# Substitutions in a minibinder against a BAH domain-containing protein

Target, a eukaryotic BAH domain-containing protein, or possibly one domain of it: MNYPPGKIILLDEFEDNPEKWIGDYFRVVGKLIYYNMSKNLAVIEQHVKYTTDKGKQRDGQLHDNIRTRKCFLIVDTKLVEDEPYIEDKNVEFLGLLINDNIYDSKFYQLPQKIKEMITADIQRTRFPLLEARTFRTVDFMDMDFYQYVVNIRNKCEQEE

Starting minibinder, 85 residues: MNLKELKELLFEIVDMLGEISFKEVGERMIAAVEKVLRENKELTGLEREELREIIEVLNKFIEKHENGEVPISSENFRLVIKAFL

The site centres on a helical stretch of the target, where Phe145, Tyr146, Tyr148, Val149 and Ile152 form a largely hydrophobic surface. Target Arg136, Phe140, Met141 and Asp142 lie toward one end, and Arg153, Cys156, Glu157 and Glu159 toward the other. The binder meets them with helix 3, helix 4 and the connecting loop.

All structures and outcomes here are computed, with no experimental confirmation. Each candidate is compared with the parent sequence, the best design so far, and its substitutions carry forward only where stated.

## Phe84Gln

Binder Phe84, in helix 4, rests against target Ile152 and Arg153. Does Phe84Gln impair binding?

Prediction: Yes, binding is impaired. The candidate cannot be placed reliably on the target, so its contacts are unknown. A polar amide probably replaces the ring poorly beside a hydrophobic surface.

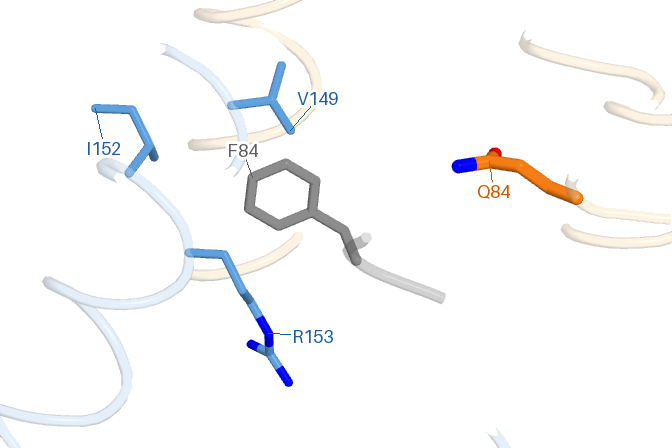
Phe84Gln overlaid on the parent's pose, with the old side chain gray, the new one orange, and target Val149, Ile152 and Arg153 blue. In every panel, a dashed line is a polar contact in that particular model; the text follows the consensus of the predictions, so the two can differ.

## Glu75Ala

Binder Glu75, in helix 4, forms a salt bridge with target Arg136 and touches Val138 and Met141. Would Glu75Ala hurt the binder's grip?

Prediction: No, binding should hold steady. Alanine keeps only the contact with target Met141, suggesting that the salt bridge adds little.

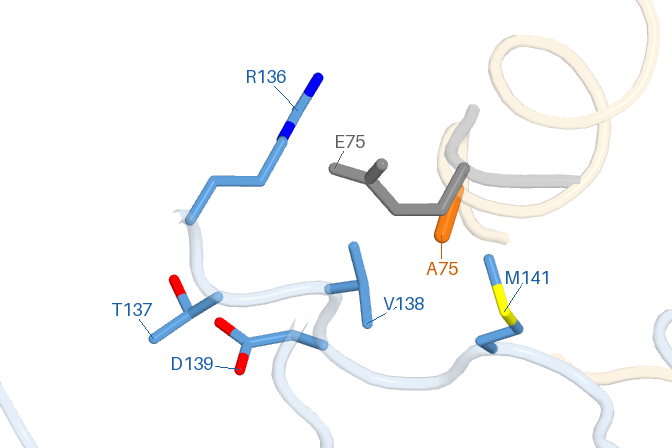
Glu75Ala with target Arg136, Val138 and Met141.

## Glu49Arg

Binder Glu49, in helix 3, sits near another negative charge, target Glu159. What is the effect of Glu49Arg on binding?

Prediction: Neutral. Arginine forms a salt bridge with target Glu159 and touches Cys156, which binder Glu53 no longer contacts. Competition from water may limit the value of the new charge pair.

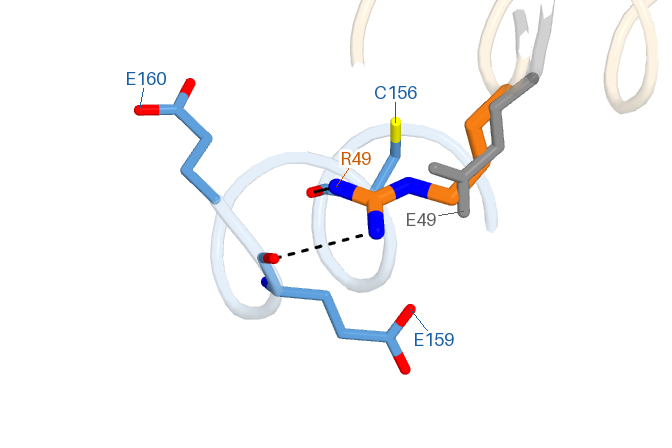
Glu49Arg with target Cys156, Glu159 and Glu160.

## Ser73Val and Ala83Phe

Binder Ser73, in the loop, lies against target Phe140, while the backbone of binder Ala83, in helix 4, hydrogen-bonds to target Arg153. Do Ser73Val and Ala83Phe together impair binding?

Prediction: Yes, binding weakens. No dependable bound arrangement emerges. Added bulk at either position could crowd the interface, but this pair cannot separate the two effects.

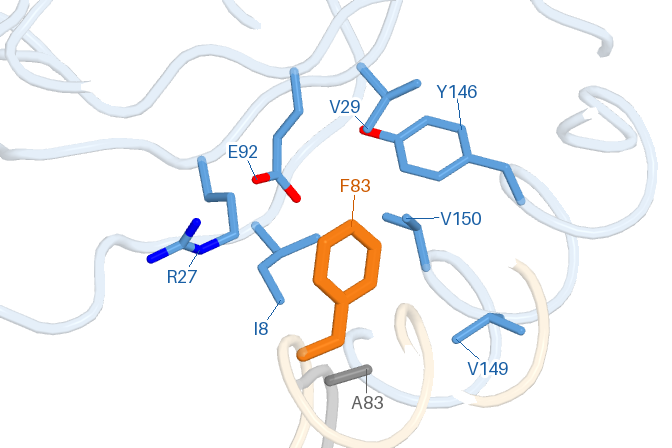
Ala83Phe with target Ile8, Tyr146, Val149 and Val150.

## Leu79Arg

Binder Leu79, in helix 4, nestles among target Met141, Tyr146 and Val149. Would Leu79Arg hurt the binder's grip?

Prediction: Yes, it would weaken binding. The binder's placement becomes uncertain. The likely cost is burying a charge among hydrophobic side chains that suit leucine.

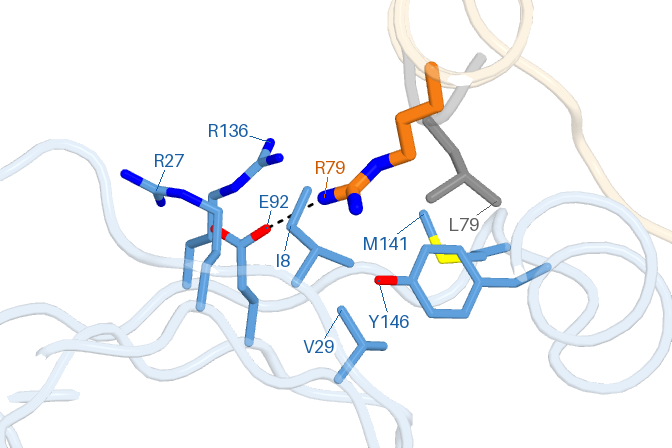
Leu79Arg with target Ile8, Arg136, Met141 and Tyr146.

## Pro71Phe and Lys82Met

Binder Pro71, in the loop, grazes target Phe140. Binder Lys82, in helix 4, pairs with target Glu92 and touches Arg27, close to the positive charges of both Arg27 and Arg136. What is the effect of Pro71Phe with Lys82Met on binding?

Prediction: Neutral. Phenylalanine meets target Asp142, and methionine only brushes Arg27. Removing the lysine's attraction and repulsion together may leave little net change.

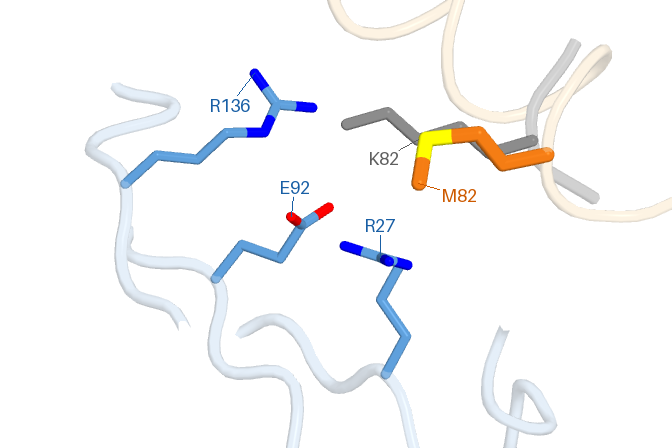
Lys82Met with target Arg27, Glu92 and Arg136.

## Phe61Leu

Binder Phe61, in helix 3, presses against target Phe145. Does Phe61Leu impair binding?

Prediction: No, it greatly improves binding, and this candidate becomes the parent sequence. Leucine still touches target Phe145. Binder Asn76 gains a hydrogen bond to the backbone of target Phe140, and binder Leu79 and Phe84 reach target Phe145 and Val149, respectively. Some contacts lapse, including that of binder Lys82 with target Arg27. The smaller side chain plausibly lets helix 4 settle more snugly.

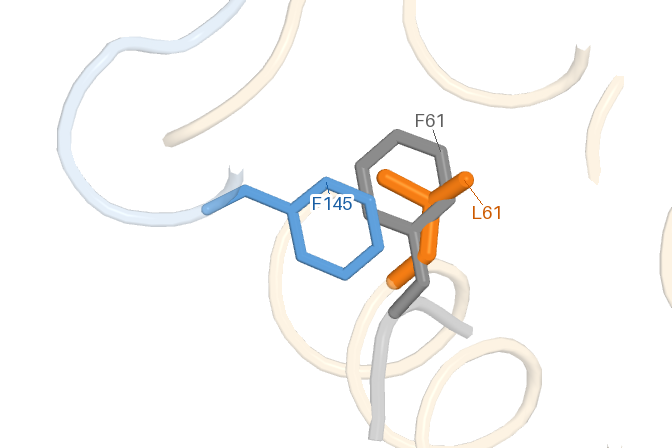
Phe61Leu with target Phe145.

## Glu75Leu

Binder Glu75 still pairs with target Arg136 and touches Val138 and Met141. Would Glu75Leu hurt the binder's grip?

Prediction: Yes, it would weaken binding. Leucine contacts target Val138, Phe140 and Met141, but the salt bridge disappears, as does the hydrogen bond from binder Asn76 to target Phe140. Since the earlier parent tolerates alanine, leucine's branched bulk is a likelier cause than the missing charge.

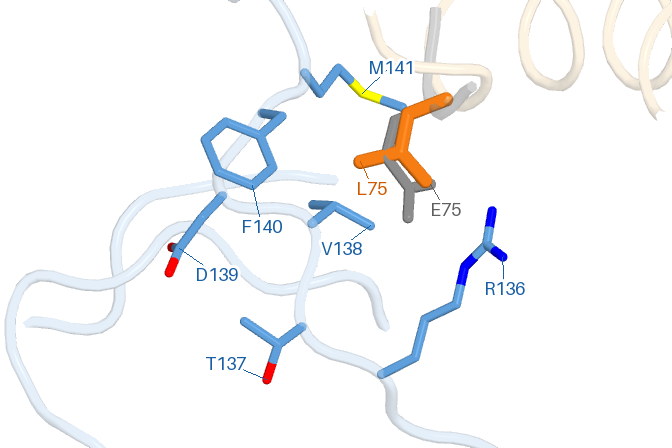
Glu75Leu with target Arg136, Val138, Phe140 and Met141.

## Glu49Arg and Glu50Lys

In helix 3, binder Glu49 now has no steady partner, while binder Glu50 forms a salt bridge with target Arg153. How do Glu49Arg and Glu50Lys together affect binding?

Prediction: Positive. Both join the parent sequence. Arginine touches target Cys156 and engages Glu159 through a salt bridge and a hydrogen bond to its backbone. Lysine gives up the bridge to target Arg153 and skims Cys156 and Glu157, while binder Leu79 reaches target Ile8. Positive charge probably suits this acidic end of the site, though neither substitution is tested alone on this parent.

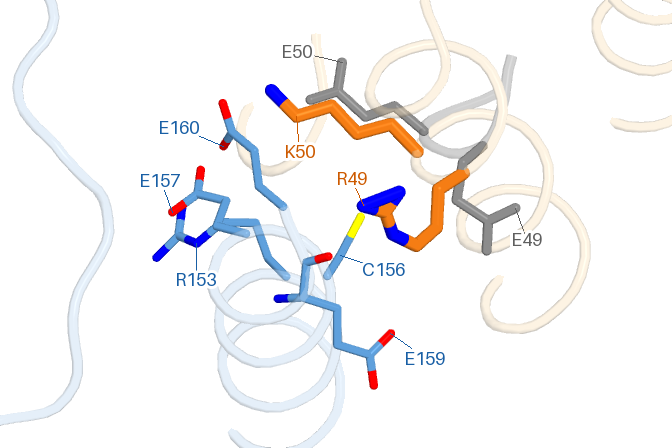
Glu49Arg and Glu50Lys with target Arg153, Cys156, Glu157 and Glu159.

## Ser73Met and Val80Trp

Binder Ser73 contacts target Phe140, and binder Val80, in helix 4, contacts target Phe145. Do Ser73Met and Val80Trp together impair binding?

Prediction: Yes, severely. The modelled complex is too uncertain to show new contacts. Either larger side chain might hold the binder away from the target's aromatic rings.

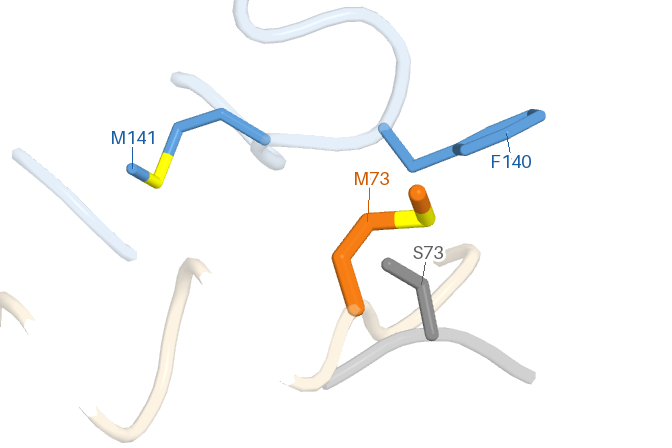
Ser73Met overlaid on the parent's pose, with target Phe140 and Met141.

## Arg49Leu

Binder Arg49 touches target Cys156 and holds Glu159 by a salt bridge and a hydrogen bond. Would Arg49Leu hurt the binder's grip?

Prediction: No, binding should hold steady. Leucine retains only the contact with target Cys156, so arginine's polar links appear dispensable. The parent sequence keeps Arg49.

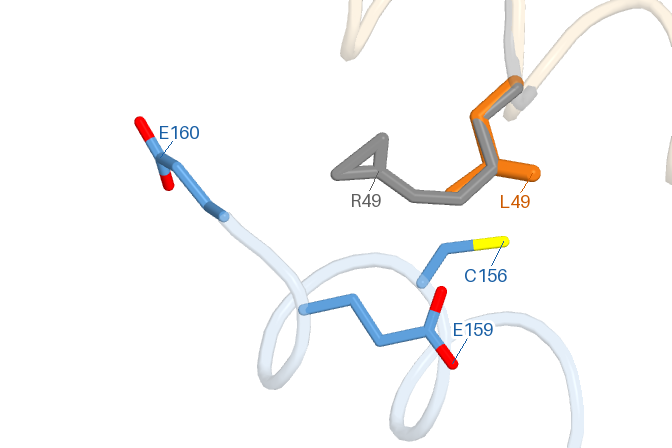
Arg49Leu with target Cys156, Glu159 and Glu160.

## Ser73Val

Binder Ser73 sits against target Phe140, near the start of helix 4. What is the effect of Ser73Val alone on binding?

Prediction: Strongly negative. Valine still touches target Phe140, but binder Asn76 loses its hydrogen bonds to the target backbone at Phe140 and Asp142, and binder Arg49 loses its salt bridge. A larger, nonpolar residue may unseat the loop, which fits both paired candidates that replace this serine.

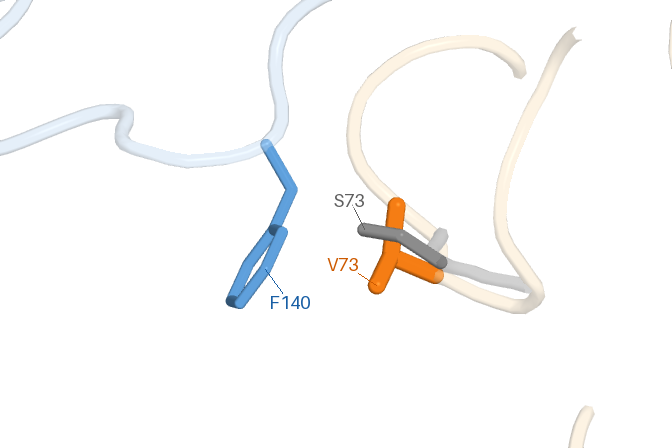
Ser73Val with target Phe140.

## Val57Ala

Binder Val57, in helix 3, fits against target Phe145, Tyr148 and Ile152. Does Val57Ala impair binding?

Prediction: No, binding is left about the same. Alanine scarcely reaches those residues, binder Glu53 loses contact with target Ile152, and binder Arg49 loses its salt bridge. The contacts do not explain this tolerance.

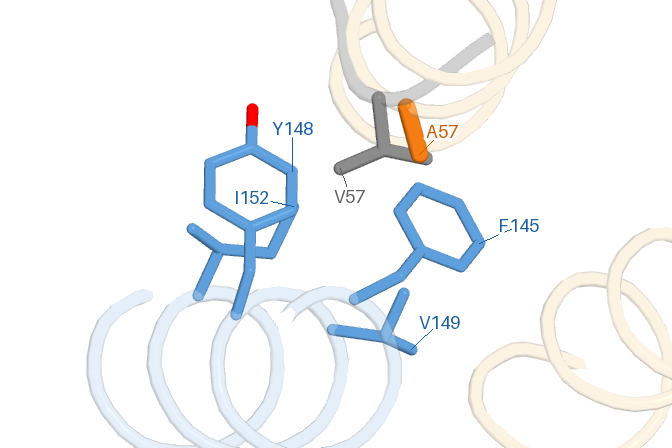
Val57Ala with target Phe145, Tyr148, Val149 and Ile152.

## Glu69Arg

Binder Glu69, in the loop, makes only glancing contact with target Asp142. Would Glu69Arg hurt the binder's grip?

Prediction: No, binding should change little. Arginine stays just as peripheral, probably too distant for the reversed charge to matter.

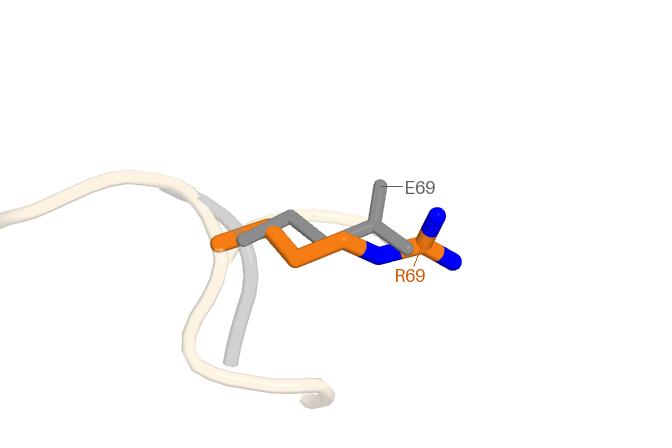
Glu69Arg, with no target residue near enough to draw.

## Glu53Gly

Binder Glu53, in helix 3, leans on target Ile152 and Cys156. What is the effect of Glu53Gly on binding?

Prediction: Positive. The substitution carries forward. Glycine hardly contacts either residue, and binder Arg49 loses its salt bridge, but binder Leu46, Val57 and Lys60 gain contacts with target Glu157, Val149 and Phe145, respectively. Although glycine usually destabilizes helices, removing this side chain may let helix 3 approach more closely.

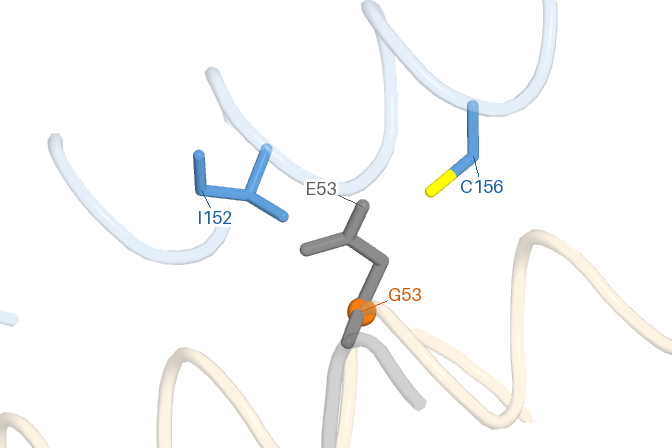
Glu53Gly with target Ile152 and Cys156.

## What this target wants from a binder

The best design combines Glu49Arg, Glu50Lys, Glu53Gly and Phe61Leu. Its interface is modelled with confidence, and it is predicted to bind far better than the starting design.

Final sequence: MNLKELKELLFEIVDMLGEISFKEVGERMIAAVEKVLRENKELTGLERRKLRGIIEVLNKLIEKHENGEVPISSENFRLVIKAFL

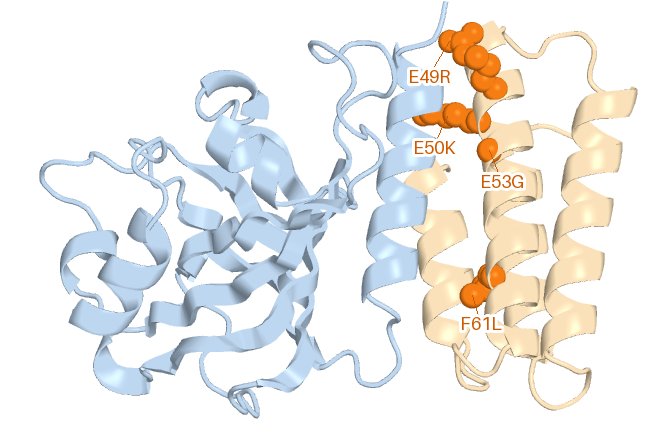
The final complex, with the target pale blue, the binder pale orange and side chains that differ from the start as orange spheres.

The predictions favor a closely fitted hydrophobic centre, with binder Leu61, Leu79 and Phe84 covering target Phe145, Val149 and Ile152. Smaller can be better: leucine outperforms phenylalanine at binder position 61, and glycine outperforms glutamate at 53.

They also favor keeping the small, polar binder Ser73, apparently so that binder Asn76 can hydrogen-bond to the target backbone. Near target Glu157 and Glu159, they prefer binder Arg49 and Lys50 to a pair of glutamates, though leucine serves about as well at 49. Binder positions 57, 69, 71 and 82 tolerate the substitutions tried, and individual salt bridges seem to count for little.

In the binder, the predictions argue against arginine at 79, glutamine at 84, leucine at 75 and valine at 73. Large aromatic residues at 80 and 83 are also suspect, although each is tested only alongside a substitution at 73.